# Mutating a nanobody against a 4'-phosphopantetheinyl transferase domain

The target was a 4'-phosphopantetheinyl transferase domain-containing protein from Comamonadaceae, possibly just one domain of it. All structures and binding changes described here were computed, not measured.

Target sequence: MSRATLQDALQHHFGCDANAVSIETASGNAPVVKVGRQRVHVSFSYEKDWAFIALDMHSPIGIDVTFINHEAEWLEECVRVAKDFLPPAISRKIEGLAGLERATAFAEEWALHEAKLKCMGLPLQEWTSELEVRLSGMRSGSLGDIEGFMVAYARKVN

Starting nanobody: DVQLVESGGGLVQAGGSLRLSCAASGFTFNTDYTYWGRQAPGKGREWVSGIFGNLDIIAYASSVKGRFTISRDNAKNTLYLQMNNLKPEDTALYYCARKVREGGKTRTYWGQGTQVTVSS

This is the structural model for those sequences.
């Protein structure tokens, strides 16, 4: 995590001095970010040569970046991963696709799923009806293919 | 008739700063992914930094993190790139781009670019 990058982004975004920005880190936890007295919710995702930083002034937010991998071995493996971790309707959709279309669909659905987990502070876990309920009522979306990666976000509905 | 016009490039010594601007017309920076890219002589295009118009989501390439800051002024319909601590490796044609999803299809609009040259 680049603290300097986050510091600079916050200062510019809010038009404030460095001393108005507080970033507190603890091992194993998301950083606590404040601008003045205002808590700013953040989420990070890293992939190869770039970092994504999502900010929300009012509620938790999650962001995830997932590589679109279309190598043959992965195309078979991603169906098993989807069956274990994603909703059954989604895993059936992915299984019914092939080639780049499958790779793209998996990356998008995976990024959405991971963004929701991050937003809720939940670890990766197998799909259950209980998890479905915990992830319901969220606003989420895909930001599309960015340079071979799917980018997705999730935030709580207030 | 979407247009993107970059300005603010020039010649600068290593360690210096420049602020690039991208003025938009024909759309507003409120629902689209907009970003800065660059292309050095004899190299492919490199994505640099992006901002998503309807969300407070910002991204940076690792090569520029801590040195470049992207921002947007909605009143002026202008995207900015503040570049600090410039290095000769930053020499490139810098361009802004708009990526939009229409009917499930992605379209990208490009500006002409503004040249940044960093001398050692």
């Amino acid at each position: 995590m680049s603290r300097a990058t986050l510091q600079d982004a916050l200062q510019h975004h809010f038009g404030c001095d460095a001393n108005a920005v507080s970033i507190e880190t603890a091992s194993g936890n998301a950083p606590v970010v404040k601008v003045g007295r205002q808590r700013v919710h953040v989420s990070f995702s890293y992939e190869k040569d770039w970092a994504f930083i999502a900010l929300d002034m009012h509620s938790p937010i999650g962001i995830d970046v997932t590589f679109i991998n279309h190598e043959a071995e992965w195309l078979e493996e991603c169906v098993r991963v989807a069956k274990d971790f994603l909703p059954p309707a989604i895993s059936r959709k992915i299984e019914g696709l092939a080639g780049l279309e499958r790779a793209t669909a998996f990356a998008e659905e995976w990024a959405l799923h991971e963004a929701k987990l991050k937003c809720m502070g939940l670890p990766l876990q197998e799909w259950t009806s209980e998890l479905e309920v915990r992830l319901s009522g969220m606003r989420s979306g895909s930001l599309g293919d960015i340079e071979g990666f799917m980018v997705a976000y999730a935030r709580k509905v207030n | 008739d979407v247009q993107l016009v970059e300005s603010g490039g020039g010649l600068v010594q290593a360690g210096g700063s420049l602020r690039l601007s991208c003025a938009a017309s024909g759309f507003t920076f409120n629902t689209d992914y907009t970003y800065w890219g660059r292309q050095a002589p004899g190299k492919g295009r490199e994505w640099v930094s992006g901002i998503f118009g309807n969300l407070d989501i910002i991204a940076y390439a690792s090569s520029v993190k801590g040195r470049f800051t992207i921002s947007r002024d909605n009143a002026k319909n202008t995207l900015y790139l503040q570049m600090n601590n410039l290095k000769p490796e930053d020499t490139a044609l810098y361009y802004c781009a708009r990526k939009v999803r229409e009917g499930g299809k992605t379209r990208t609009y490009w500006g002409q670019g503004t040249q940044v040259t960093v001398s050692s």

Residues are numbered sequentially along each chain, without an antibody numbering scheme.

The starting binder lay along a target strand, with D56, I58, Y60 and S62, from CDR2 and the adjoining framework, making backbone-to-backbone hydrogen bonds to target L55, I53, A51 and D49, respectively. Between these, binder I57 rested against target A54, I63 and Y153, and binder A59 against target F52. Binder Y33 and F52 covered target I146, while K99 in CDR3 hydrogen-bonded to the backbone of target D145. This design was the first reference, meaning the best design so far, on which each trial was built.

## Trial 1: D56G, I58L, K99R

Together, D56G, I58L and K99R were predicted to improve binding. Both CDR2 positions kept their backbone bonds, although glycine gave up the aspartate's packing against target H13 and L55. Binder R99 retained the bond to target D145 and added packing against that residue and I146. Arginine's broader side chain may have helped, as may removing a charge beside a target leucine. All three mutations entered the reference.

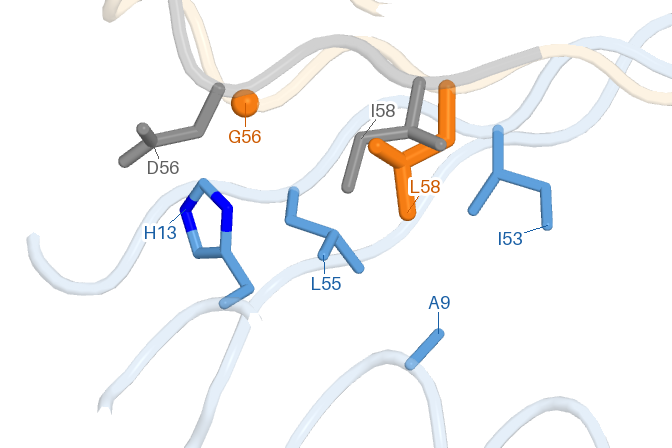
D56G and I58L near target A9, H13, I53 and L55, with old side chains gray, new ones orange and target residues blue. Throughout, dashed lines are the polar contacts of just the one model drawn; the description keeps to bonds found in a majority of the models.

## Trial 2: L55W, L58R

With L55W and L58R in CDR2, the nanobody was predicted to bind far more weakly. Binder L55 had touched target Y153 and bonded through its backbone to R155, while binder L58 had paired with target I53. The variant could not be placed reliably, so excess bulk or a poorly accommodated charge remained only possible explanations. The reference was unchanged.

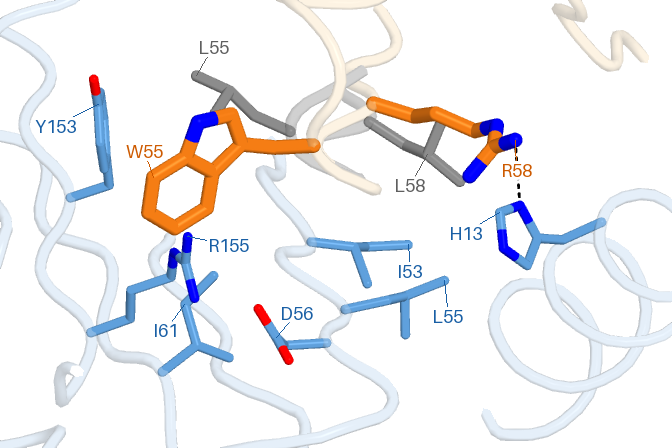
L55W and L58R with target H13, I53, L55, Y153 and R155.

## Trial 3: L58I, A59L

L58I and A59L were predicted to impair binding severely and were discarded. No dependable model of the complex emerged. Since isoleucine at 58 had supported strand pairing in the starting design, suspicion fell mainly on A59L: leucine may not fit where alanine's methyl group met target F52.

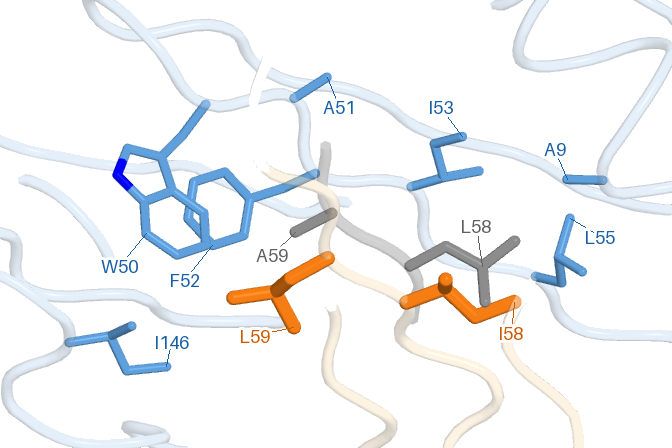
L58I and A59L beside target A51, F52 and I53.

## Trial 4: L55W, I57Y, R99A

The variant carrying L55W, I57Y and R99A was predicted to bind much worse, and its position on the target was uncertain. In the reference, binder I57 sat among target A54, I63, L143 and Y153, a hydrophobic cluster that tyrosine might overfill. Alanine at 99 also removed the side chain that had reached target D145. These effects could not be separated from that of L55W, and nothing was kept.

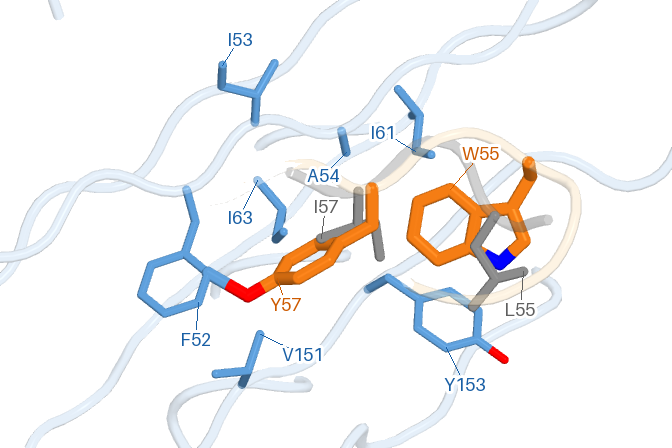
I57Y and L55W among target A54, I61, I63 and Y153.

## Trial 5: F52Y, I57V, L58A

Much weaker binding was predicted for F52Y, I57V and L58A, so the reference stood. Binder F52, which had touched target L143, gained a hydroxyl, while positions 57 and 58 lost carbon atoms. Valine may have underfilled the hydrophobic cluster, but there was no trustworthy bound structure to check this against.

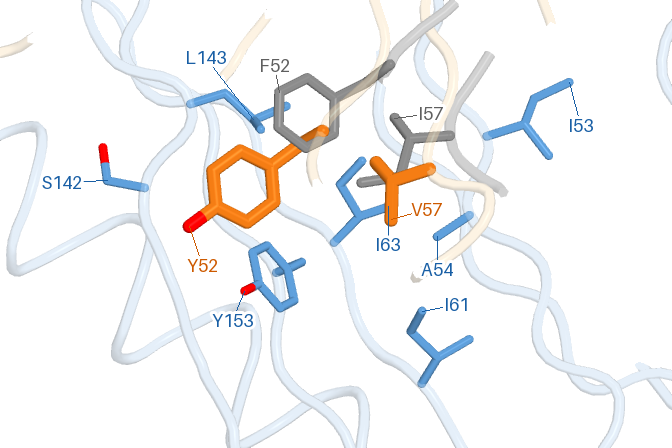
I57V and F52Y near target A54, I63, L143 and Y153.

## Trial 6: Y33Q, I57W, L58W

Combining Y33Q, I57W and L58W was predicted to impair binding greatly. Glutamine replaced the CDR1 ring that had rested on target I146, and two large indoles entered the paired CDR2 strand. Crowding at binder position 57 was plausible, although the variant's placement was too uncertain to show it. The mutations were dropped.

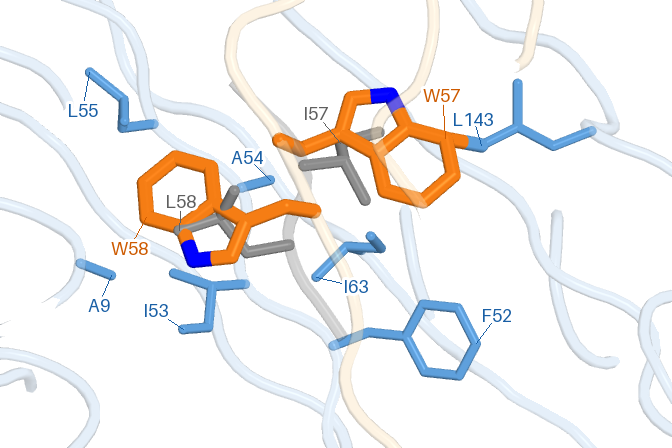
I57W and L58W with target A9, A54, L55, I63 and L143.

## Trial 7: G56W, I57W, A59V

After G56W, I57W and A59V, the design was predicted to bind far worse and was set aside. No convincing bound arrangement was found. All three mutations enlarged side chains along the stretch facing target F52 through L55, which may have held the backbones too far apart to pair.

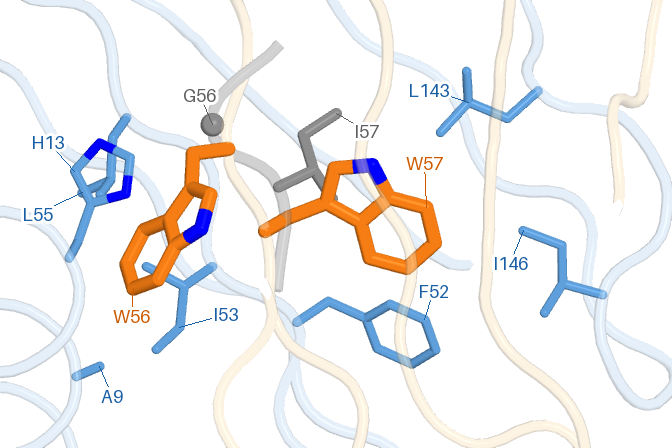
I57W and G56W near target H13, F52, I53, L55 and L143.

## Trial 8: A59W, R99Y

A large loss of binding was predicted for A59W with R99Y, and neither was retained. Tryptophan put a bulky ring system where alanine had met target F52, and tyrosine removed a positive charge near target D145. Either could have mattered, since the new contacts could not be established.

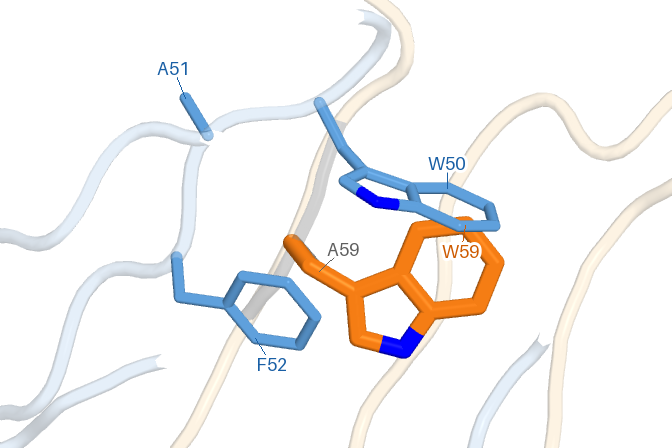
A59W beside target W50, A51 and F52.

## Trial 9: L58S, A59Y

The L58S and A59Y variant was predicted to bind much more weakly, with no reliable orientation on the target. Serine can make the same backbone bonds as leucine but offers little hydrophobic surface. Tyrosine, like leucine, valine and tryptophan before it, enlarged binder position 59, again suggesting limited room against target F52. The reference stayed.

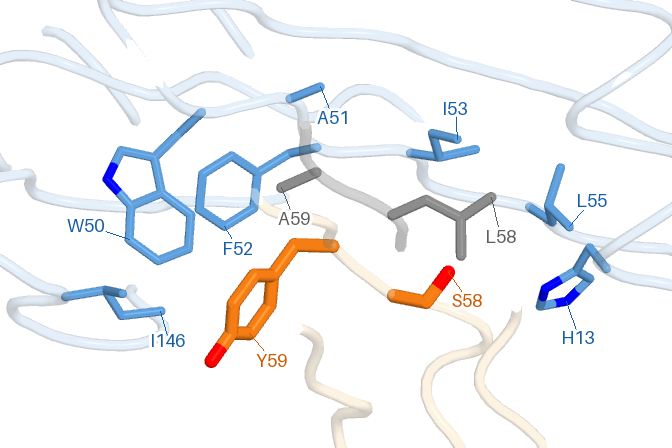
L58S and A59Y alongside target W50, F52, I53 and L55.

## Trial 10: F29I, Y33M

With F29I and Y33M in CDR1, the nanobody was predicted to bind more tightly. Position 29 had no persistent target contact before or after, and methionine only grazed target I146, where tyrosine had packed. Elsewhere, binder S71 gained a hydrogen bond to target H12, and binder R101 settled against target G144. The local contacts did not explain the gain, which may have reflected a shift in how the binder sat. Both mutations were carried forward.

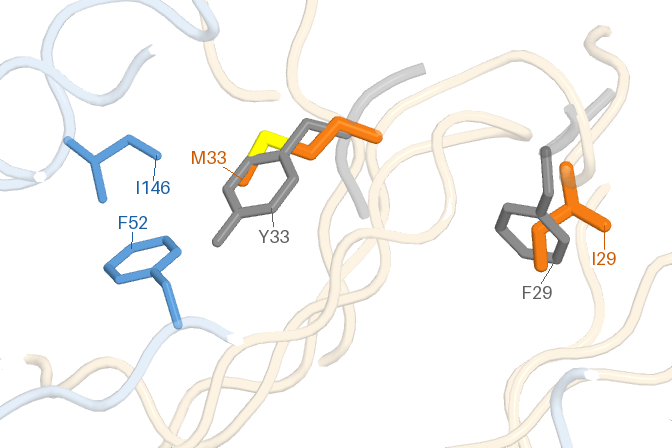
Y33M and F29I with target F52 and I146.

## Trial 11: N30T, F52H

N30T and F52H were predicted to improve binding and joined the reference. Neither residue at binder position 30 engaged the target steadily. Binder F52 had by now been lying against target F52, L143 and I146, whereas histidine merely brushed L143.

Binder M33 now packed against target L143, binder Y35 met target I146, and binder W47 gained a backbone hydrogen bond to target E147. Bonds from binder S71 to target H12 and from binder R99 to the backbone of target L143 disappeared. The smaller ring may have let its neighbours approach, though its effect was not isolated from N30T.

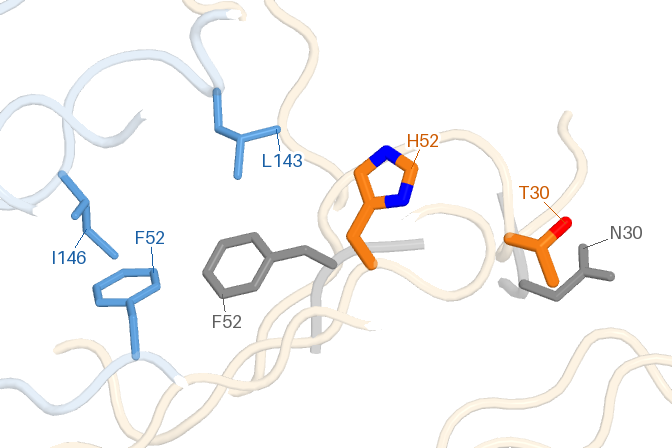
F52H and N30T with target F52, L143 and I146.

## Trial 12: L55D, G56H, I57Q

Introducing L55D, G56H and I57Q was predicted to impair binding sharply, and the set was rejected. Binder L55 and I57 had supplied hydrocarbon surface around target Y153. Burying aspartate or glutamine there would probably cost favourable interactions with water, but the complex was too poorly defined to confirm this or to judge the histidine.

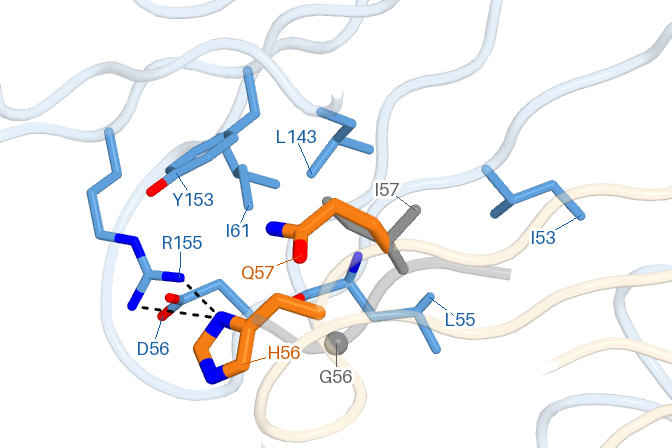
I57Q and G56H near target I53, L55, L143 and Y153.

## Trial 13: L58V, R101Q

The design with L58V and R101Q was predicted to bind far worse. Valine kept the backbone bond to target I53 and packed against it, but no longer reached target A9. In CDR3, glutamine lost arginine's salt bridge to target E108 and scarcely met G144. Binder Y60 and G66 also let go of target T5. The lost charge pair and shorter reach could both have contributed, and the reference was retained.

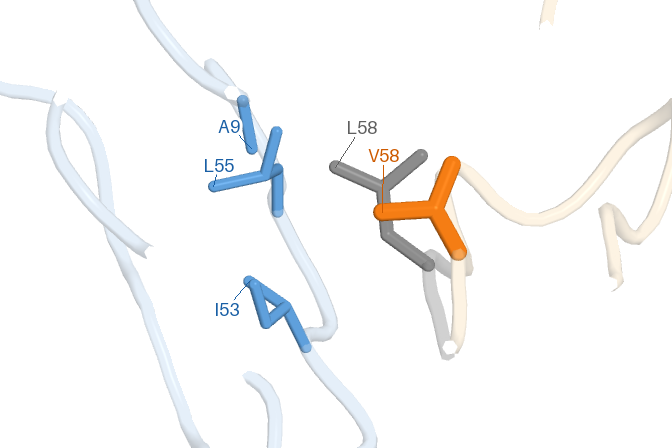
L58V beside target A9, I53 and L55.

## Trial 14: M33V, L55W, R99Y

Binding was predicted to be much weaker with M33V, L55W and R99Y. Valine still touched target L143, tryptophan spread across target R139, S140, Y153, A154 and R155, and tyrosine bonded to the backbone of target G144 instead of D145. Binder H52 and N54 gained hydrogen bonds too.

However, binder Y35, L58 and Y60 lost their packing against target I146, A9 and T5, respectively. The new contacts may have drawn the binder out of a better overall fit. None of the mutations was kept.

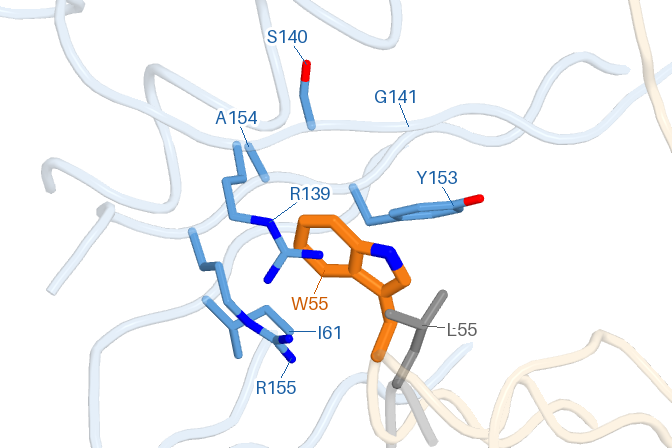
L55W with target R139, S140, Y153, A154 and R155.

## Trial 15: L55I, L58W

L55I and L58W were predicted to leave binding about the same. Isoleucine stayed against target Y153 but lost the backbone bond to R155. Tryptophan preserved strand pairing and lay against target A9, H13, I53 and L55, while binder G66 lost its bond to target T5. Broader packing may have offset the lost bonds, and the reference did not change.

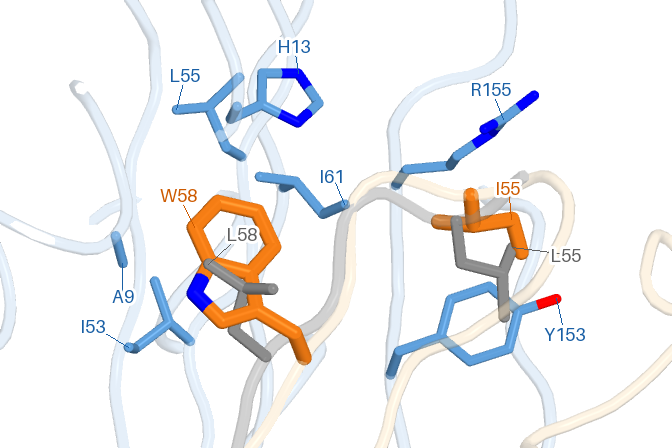
L58W and L55I near target A9, H13, I53, L55 and Y153.

## The best design

The best design came from trial 11 and carried F29I, N30T, Y33M, F52H, D56G, I58L and K99R. It was predicted to bind far better than the start, with moderate confidence in the modelled interface.

Final sequence: DVQLVESGGGLVQAGGSLRLSCAASGFTITTDMTYWGRQAPGKGREWVSGIHGNLGILAYASSVKGRFTISRDNAKNTLYLQMNNLKPEDTALYYCARRVREGGKTRTYWGQGTQVTVSS

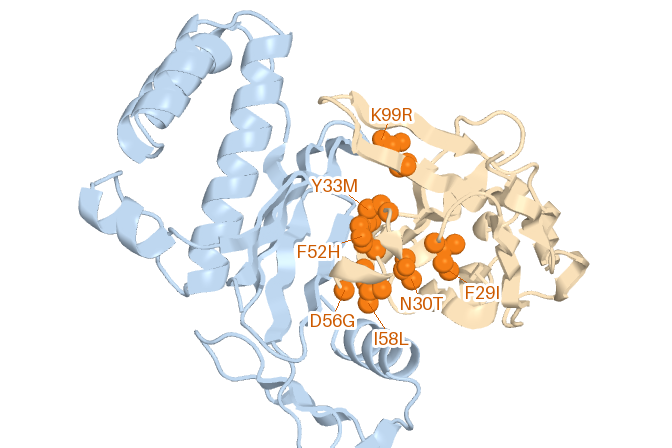
The whole final complex, with the target pale blue, the binder pale orange and side chains that differ from the start as orange spheres.

## What the target wants from a binder

The predictions favoured backbone pairing from binder positions 56, 58, 60 and 62 to the target stretch from D49 to L55. Along it, they favoured isoleucine at binder 57 for the hydrophobic cluster and a small alanine at 59 against target F52. Binder position 58, facing target A9, had more room, accepting tryptophan as well as leucine. Leucine or isoleucine at binder 55 suited target Y153.

Around this core, the favoured binder had glycine at 56, histidine at 52, hydrophobic packing from M33, Y35 and W47 over target L143 and I146, and arginines at 99 and 101 reaching the target's D145 backbone and E108 side chain.

Because mutations always came in groups, these individual preferences remain inferences. The predictions argued against enlarging binder A59, resizing I57 or making it polar, placing tryptophan or aspartate at 55, and removing either of those arginines. They favoured preserving the overall fit over adding local contacts at its expense.